# Edits to a helical minibinder against CheX

The binder covers a largely helical surface of the CheY-P phosphatase CheX from Bacillaceae, where methionine and phenylalanine side chains lie beside a more polar stretch bearing asparagines, threonine and glutamates. The starting design has 67 residues and lays two helices across this surface. All structures and outcomes here are computed predictions, not measurements, and real binding may differ.

Target sequence: MSDSMIITKLLNSAVQSIKTVIPLTFTIGEPKRLNGNVVEAHLGVLVGMTGDCKGQTILKGPTNTFSQLALAMFGMPVENEILISFTGELGNMIAGNLSTFASEQGVEMDITPPTVWEGNTTLHNIKTPIELTMNFEGAGEMSLIISVA

Starting binder sequence: KPLDRMEAIFEVHMRDWWRRKVAEWKEALKTAGGKEAHKLRRFIAFGQRRAKALADEVDAYKARVAQ

In silico complex, binder last:
């Protein structure tokens, strides 16, 4: 299976996962290859993927977007340490459901524990990062990035 | 580090989210066969592991504040 086919299947699986996890209407921009093997983020979560593919699923966005997502999902906005805990668990929720939809398309994978970061951070060695930017009604912008080595 | 009260409340919400997803997947499993059943069992196992991890942290908090 070519890398392009795998990436397309993972992106489709990611969209389905987001629809399953996040109870908000959203729009999606066109997939975009990011420059270099670098991802810059202020707040985000990285979940590794192993199995039929090796790579990462990354969620990133403004702090307020993540707080509003928590409000939509659980009825409480979050900040500080709770926001970090939510962001990590959101990574588990999205990547876990992504892996289930990917399995339906013939891509078997496992996911790793999430890594959350806060602050201006440059992630290196993110191979061929493809970005989908979403705008959630009532919550704002969040990007999903798929990287397959 | 031990949870504070607000962290514990939030973890209850995340635990319950996973418990609801596992229940949904178990219901689907009742009428599933073959490859679909196998996939659903993987989903259930993952969600159960997440729910358990969150529940263990919540239970530790409850035990601590009961003393």
């Amino acid at each position: 299976m070519s890398d392009s086919m795998i990436i397309t299947k993972l992106l489709n699986s990611a969209v389905q996962s987001i629809k399953t996890v996040i109870p908000l209407t959203f729009t999606i921009g066109e997939p975009k290859r990011l420059n270099g093997n670098v991802v810059e983020a202020h707040l985000g979560v990285l979940v590794g993927m192993t199995g039929d593919c090796k790579g990462q699923t990354i969620l990133k966005g403004p702090t307020n977007t993540f707080s509003q997502l928590a409000l939509a999902m659980f009825g409480m906005p979050v900040e500080n340490e709770i926001l970090i805990s939510f962001t990590g668990e959101l990574g588990n929720m999205i990547a876990g459901n992504l892996s289930t939809f990917a399995s339906e398309q013939g891509v078997e994978m496992d996911i790793t524990p999430p890594t959350v970061w806060e602050g201006n951070t440059t992630l290196h060695n993110i191979k061929t990062p493809i970005e989908l930017t979403m705008n959630f009604e009532g919550a704002g912008e969040m990007s999903l990035i798929i990287s397959v080595a | 580090k031990p949870l504070d009260r607000m962290e514990a409340i939030f973890e209850v919400h995340m635990r319950d989210w996973w418990r609801r997803k596992v229940a949904e997947w178990k219901e689907a499993l009742k009428t599933a066969g073959g490859k679909e059943a196998h996939k659903l069992r993987r989903f259930i196992a993952f969600g159960q592991r997440r729910a358990k991890a969150l529940a263990d942290e919540v239970d530790a908090y409850k035990a601590r504040v009961a003393q």

Each step edits the parent, meaning the best design so far, and is judged against it.

## Step 1: E7Q and K39R

Carrying E7Q and K39R, the binder is predicted to engage the target more readily. On helix 1, Glu7 only grazes target Glu81 and Ile82, whereas Gln7 hydrogen-bonds to target Ser85 and removes a negative charge near an acidic residue. On helix 2, Lys39 rests against target Ser103 and Glu104, and Arg39 keeps the Glu104 contact. Either edit could account for the gain, and both are carried forward.

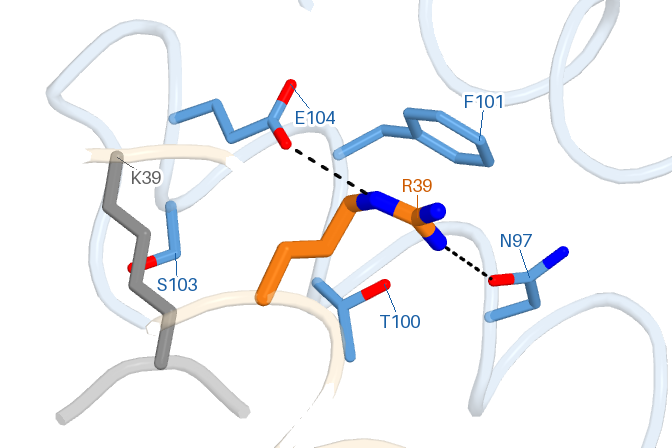
K39R is shown with the old side chain in gray, the new one in orange and target residues, including Ser103 and Glu104, in blue. Dashes in these pictures mark polar contacts in a single prediction; the description keeps to bonds found in a majority of the models.

## Step 2: R42L and L54V

In the R42L, L54V variant, the modelled interaction is greatly weakened. On the parent's helix 2, Arg42 forms a salt bridge with target Glu108, and Leu54 brushes target Glu89. Leucine cannot form that bridge, and β-branched valine suits a helix less well than leucine. The variant cannot be placed reliably on the target, however, so the cause stays open. Neither edit is kept.

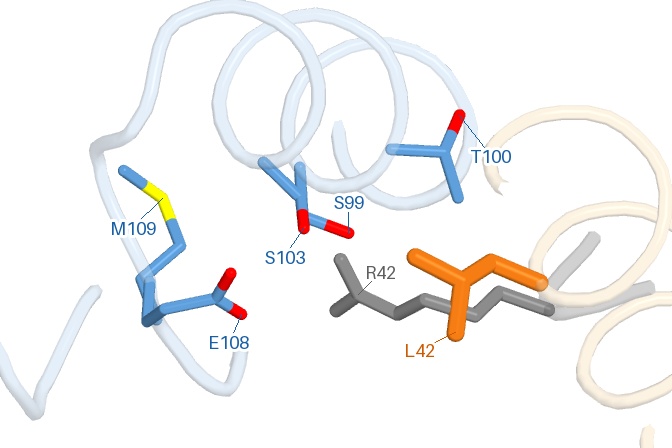
R42L is shown with target Thr100, Ser103, Glu108 and Met109.

## Step 3: F43H and F46N

Introducing F43H and F46N brings a steep decline in predicted binding. In the parent, Phe43 lies against target Thr100, and Phe46 against target Asn92 and Ile111. The variant has no dependable modelled complex. Losing so much nonpolar surface from helix 2 may be responsible, but the cost cannot be assigned to either position, and the parent stands.

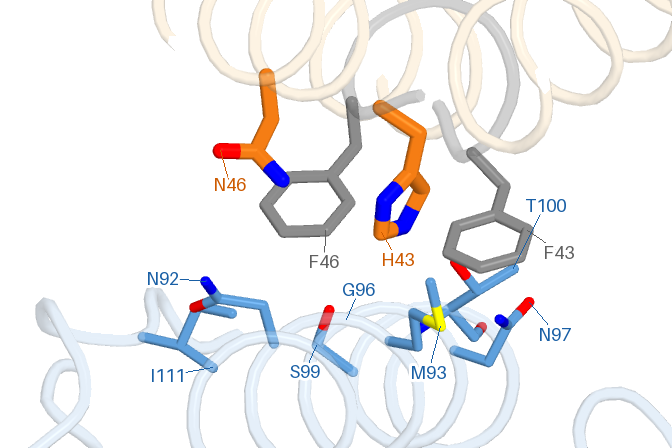
F43H and F46N are shown with target Asn92, Gly96, Thr100 and Ile111.

## Step 4: H13W and W17F

For H13W with W17F, predicted affinity is sharply down. On helix 1, His13 meets target Phe74, while Trp17 spans target Val21, Phe74 and Met93. A larger ring at 13 might crowd this hydrophobic patch and a smaller one at 17 might underfill it, although the variant's placement is too uncertain to tell. Both edits are dropped.

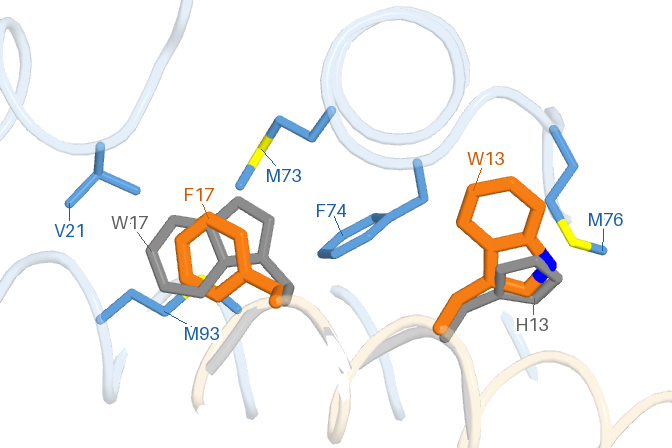
H13W and W17F are shown with target Val21, Met73, Phe74 and Met93.

## Step 5: H13Y and R39E

Here H13Y and R39E are examined, and computed binding is greatly diminished. The parent sets His13 against target Phe74 and Arg39 against target Glu104, but the variant yields no trustworthy contacts for comparison. Repulsion between the new glutamate and Glu104 is a plausible cause, and the bulkier tyrosine may also contribute. The parent is unchanged.

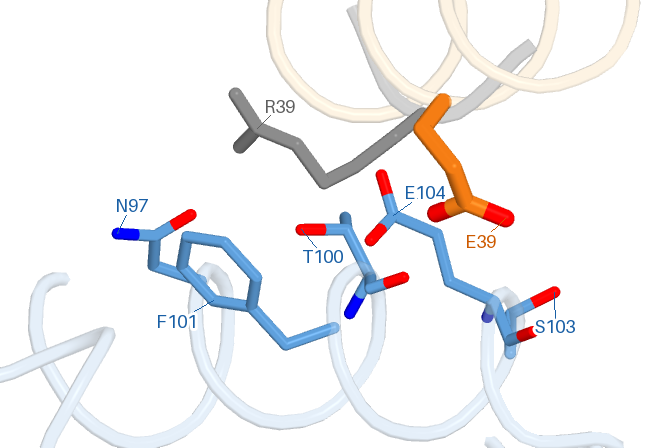
R39E is shown near target Thr100, Phe101 and Glu104, with the variant laid onto the parent's pose.

## Step 6: F43Q

Once F43Q is introduced, the design becomes a much tighter binder in the prediction. Phe43 leans on target Thr100, and Gln43 keeps that contact while adding a hydrogen bond to target Asn97. An amide, able to donate and accept hydrogen bonds, probably suits this polar spot better than a phenyl ring does.

Helix 1 gains contacts too: Leu3 reaches target Glu81, Lys21 hydrogen-bonds to the backbone of target Thr20, and Trp25 meets target Asn97. This suggests that the whole binder seats more closely. F43Q joins the parent.

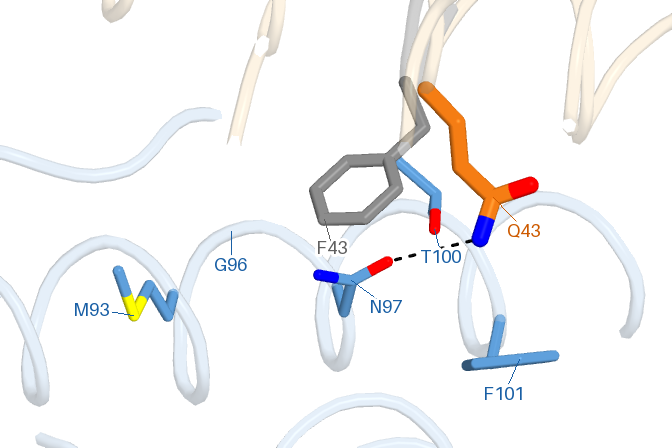
F43Q is shown with target Gly96, Asn97, Thr100 and Phe101.

## Step 7: F10L and R39M

Carrying F10L and R39M, the binder is expected to bind about as before. On helix 1, Phe10 sits among target Phe74, Met76, Val78, Ile82 and Phe86, of which Leu10 retains Met76, Ile82 and Phe86. Met39 stays against target Thr100 and Glu104 but lacks the salt bridge that Arg39 now makes with the latter. New links from binder Arg42 to target Asp110 and from binder Gln43 to target Thr100 may offset the losses. The parent is retained.

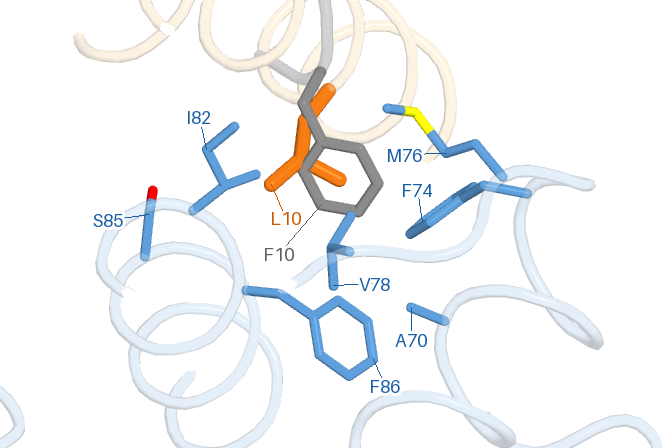
F10L is shown with target Phe74, Met76, Val78, Ile82 and Phe86.

## Step 8: I9M and L54N

In the I9M, L54N variant, the predicted interaction is much weaker. Ile9 on helix 1 packs against target Met76, which Met9 scarcely reaches. Asn54, like Leu54, only skims target Glu89, but asparagine is a poorer helix former. Binder Phe10 also loses target Phe74 and Val78, and binder Trp18 loses target Asn92, so one or both edits may unsettle helix 1 on the target. Neither is kept.

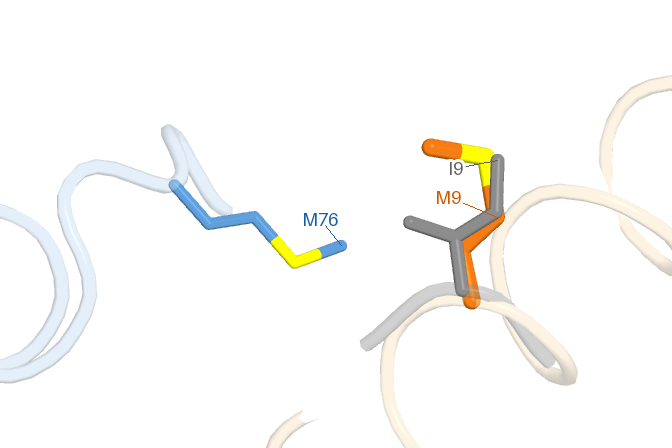
I9M is shown with target Met76.

## Step 9: F10V and R42Y

Introducing F10V and R42Y gives a large drop in computed binding. Val10 keeps only target Met76 and Ile82, and is probably too short to fill the pocket. Tyr42 preserves the arginine's contact with target Thr100 and its hydrogen bond to the backbone of target Met109, but trades the Glu108 salt bridge for a hydrogen bond to target Asp110. The two effects cannot be separated, and both edits are dropped.

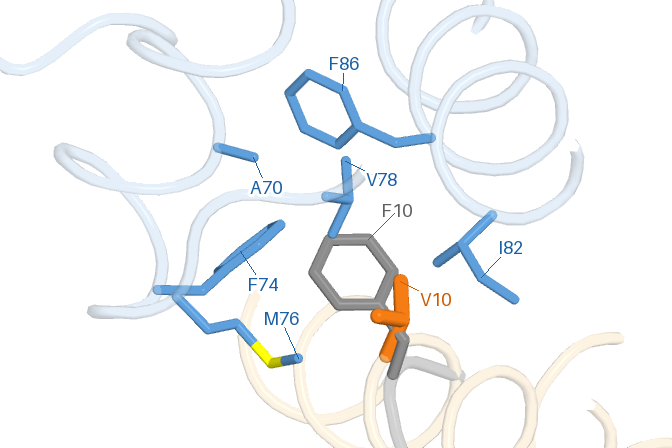
F10V is shown with target Phe74, Met76, Ile82 and Phe86.

## Step 10: F10R and K35I

For F10R with K35I, predicted affinity is far lower. Arg10 touches target Ile82 and Phe86 but gives up Phe74, Met76 and Val78, and binder Gln7 loses its bond to target Ser85. On helix 2, Ile35 rests on target Glu104, which Lys35 hardly contacts. A charge in the nonpolar pocket is a likely cost, although the edit is not tested alone. The parent stands.

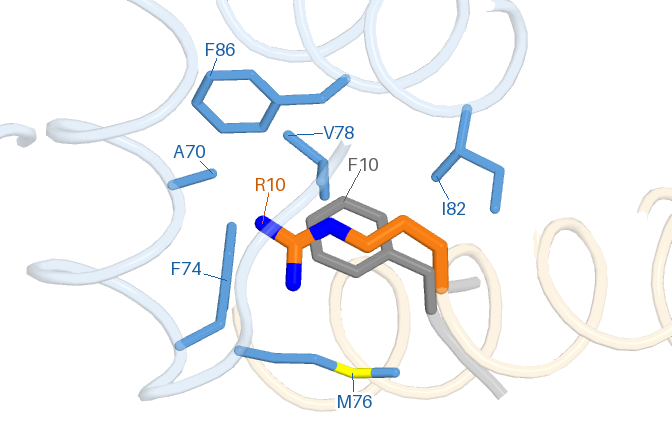
F10R is shown with target Phe74, Val78, Ile82 and Phe86.

## Step 11: R42P

Here R42P is examined, and it diminishes modelled binding. Arg42 lies along target Thr100 and Ser103, pairs with Glu108 and hydrogen-bonds to the Met109 backbone, whereas Pro42 merely grazes Thr100. Proline also lacks the backbone amide hydrogen that a helix uses, so distortion of helix 2 may matter more than the lost contacts. The edit is not kept.

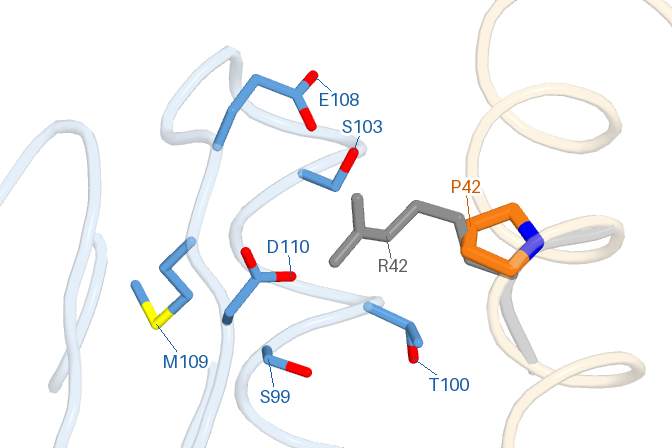
R42P is shown with target Thr100, Ser103, Glu108 and Met109.

## Step 12: E36D and L54D

Once E36D and L54D are introduced, the design is predicted to be a much weaker binder. On helix 2, Glu36 and Leu54 make only glancing contact with target Glu104 and Glu89, respectively. Each aspartate puts a negative charge close to the corresponding glutamate, so repulsion is a reasonable explanation. Binder Phe10 also slips away from target Phe74 and Val78. The parent is unchanged.

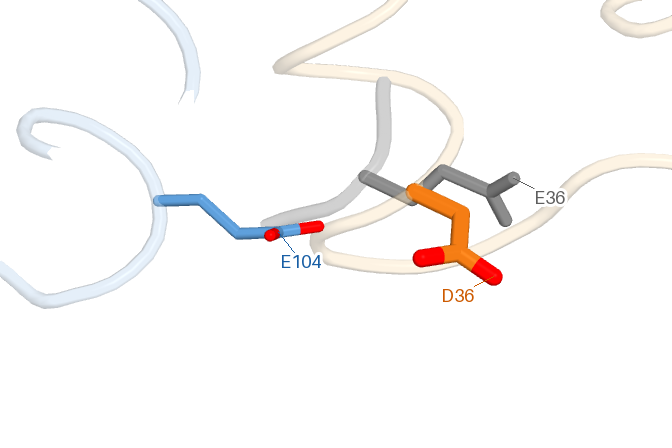
E36D is shown with target Glu104.

## Step 13: L54R

Carrying L54R, the binder is expected to engage the target less readily. Arg54 turns the leucine's marginal contact with target Glu89 into close packing and a salt bridge. Elsewhere, though, binder Leu3 loses target Glu81 and Ile82, and binder Gln7 loses its bond to target Ser85. The local contacts do not explain the decline; leucine may instead help hold the binder's own helices in position. Leu54 stays.

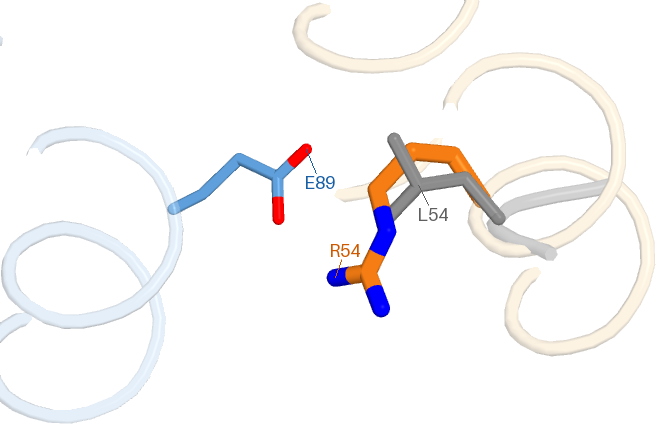
L54R is shown with target Glu89.

## Step 14: L3G and R50K

In the L3G, R50K variant, the computed interaction is greatly weakened. Gly3 has no side chain to replace the leucine's packing against target Glu81 and Ile82. On helix 2, Lys50 still meets target Asn92 but, despite its charge, lacks the arginine's salt bridge to target Glu89. Binder Trp18 also loses Glu89 and Asn92, which suggests a disrupted polar network. Either edit may contribute, and neither is kept.

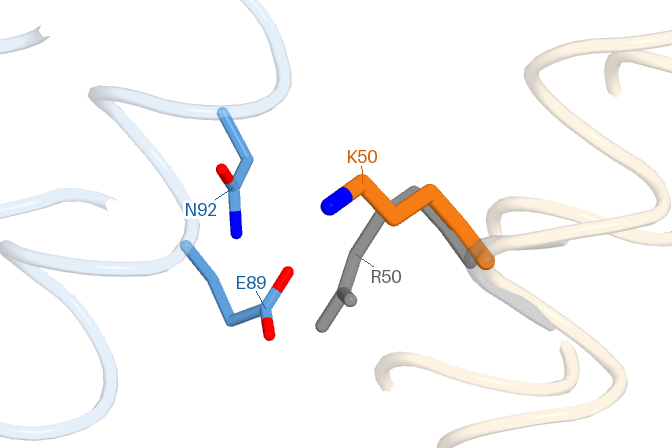
R50K is shown with target Glu89 and Asn92.

## Step 15: F10W

Introducing F10W produces essentially no shift in predicted binding. Like Phe10, Trp10 contacts target Phe74, Met76, Val78 and Ile82, but it exchanges Phe86 for Ala70. Binder Ile9 loses target Met76, and binder Phe46 loses target Asn92. The pocket appears to accept the larger ring without net benefit, and the parent is retained.

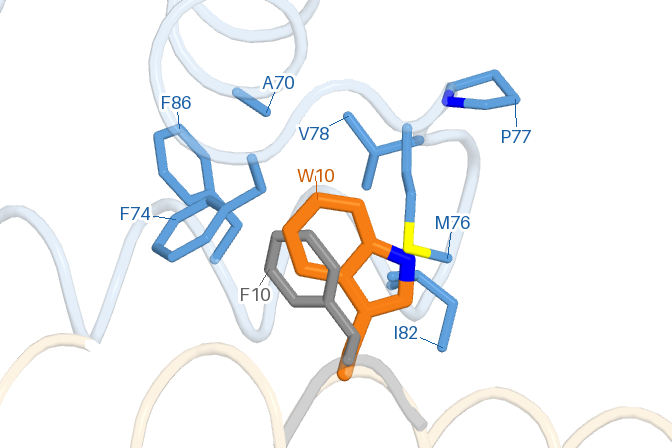
F10W is shown with target Ala70, Phe74, Met76, Val78 and Ile82.

## Step 16: F10L and R42L

For F10L with R42L, predicted affinity is up. Leu10 keeps target Phe74, Met76, Ile82 and Phe86, and swaps Val78 for Ser85. Leu42 rests on target Thr100 without the arginine's links to Ser103, Glu108 and Met109, so the contacts offer no clear reason for the gain.

Both edits appear earlier with other partners, and neither is tested alone. The tolerance of Leu42 here hints that the loss in step 2 stems from L54V or from that step's different parent. Both edits are carried forward.

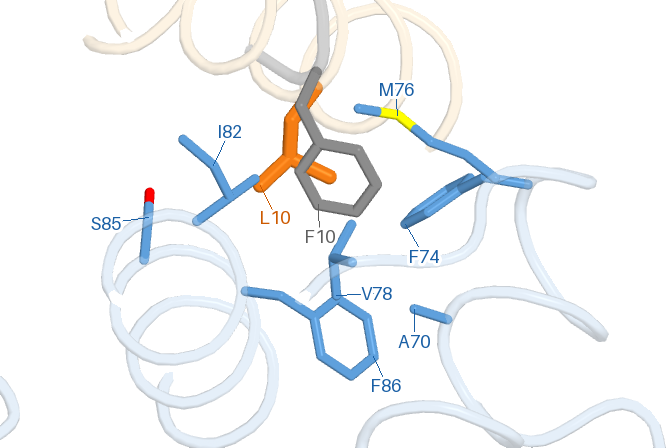
F10L is shown with target Phe74, Met76, Ile82, Ser85 and Phe86.

## Step 17: M6G and Q7E

Here M6G and Q7E are examined, and modelled binding is largely unaffected. On helix 1, Met6 packs against target Ile82, whereas Gly6 only brushes it and target Met76. Glu7 gives up the glutamine's hydrogen bond to target Ser85 but settles against Ile82, which may compensate. The parent stands.

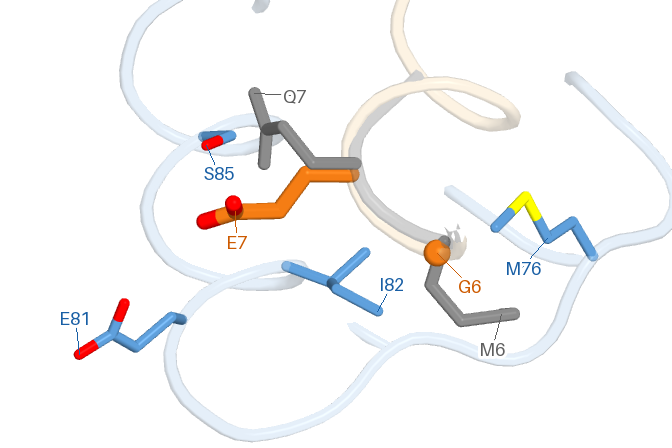
M6G and Q7E are shown with target Met76, Glu81, Ile82 and Ser85.

## The design with E7Q, F10L, K39R, R42L and F43Q

The best design overall comes from step 16. Its interface is modelled with confidence, and its predicted binding is far better than that of the starting design.

Final binder sequence: KPLDRMQAILEVHMRDWWRRKVAEWKEALKTAGGKEAHRLRLQIAFGQRRAKALADEVDAYKARVAQ

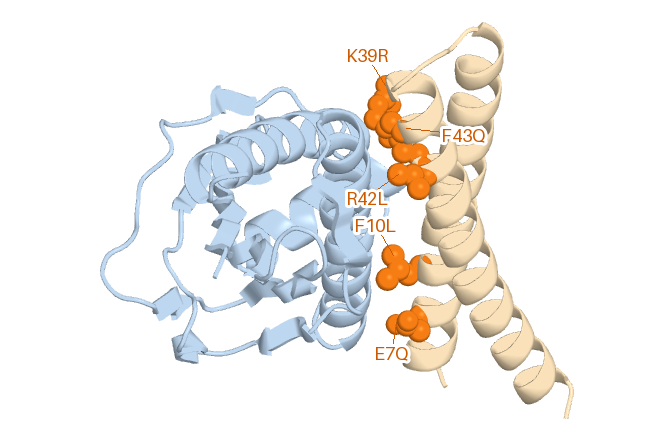
The whole final complex is shown with the target in pale blue, the binder in pale orange and the side chains that differ from the start as orange spheres.

## What the predictions favor against CheX

On helix 1, the predictions favor nonpolar cover for the target patch around Phe74, Met76, Ile82, Phe86 and Met93. Binder position 10 accepts leucine, phenylalanine or tryptophan, with Ile9, His13, Met14 and Trp17 packing alongside. Binder positions 6 and 7 appear more forgiving.

On the polar stretch, the clearest preference is for glutamine at binder position 43, which hydrogen-bonds to target Asn97. The favored design also holds target Glu89 with Trp18 and Arg50, pairs target Glu104 with Arg39, and covers target Asn92, Gly96 and Ile111 with Phe46. Salt bridges are not always rewarded: leucine serves at binder position 42 when paired with Leu10, and outperforms arginine at 54.

The predictions argue against proline at binder position 42 and against replacing Leu54. On the less direct evidence of paired edits, they also disfavor valine or arginine at binder position 10, smaller side chains at 17 and 46, lysine at 50, and acidic side chains close to target Glu89 or Glu104.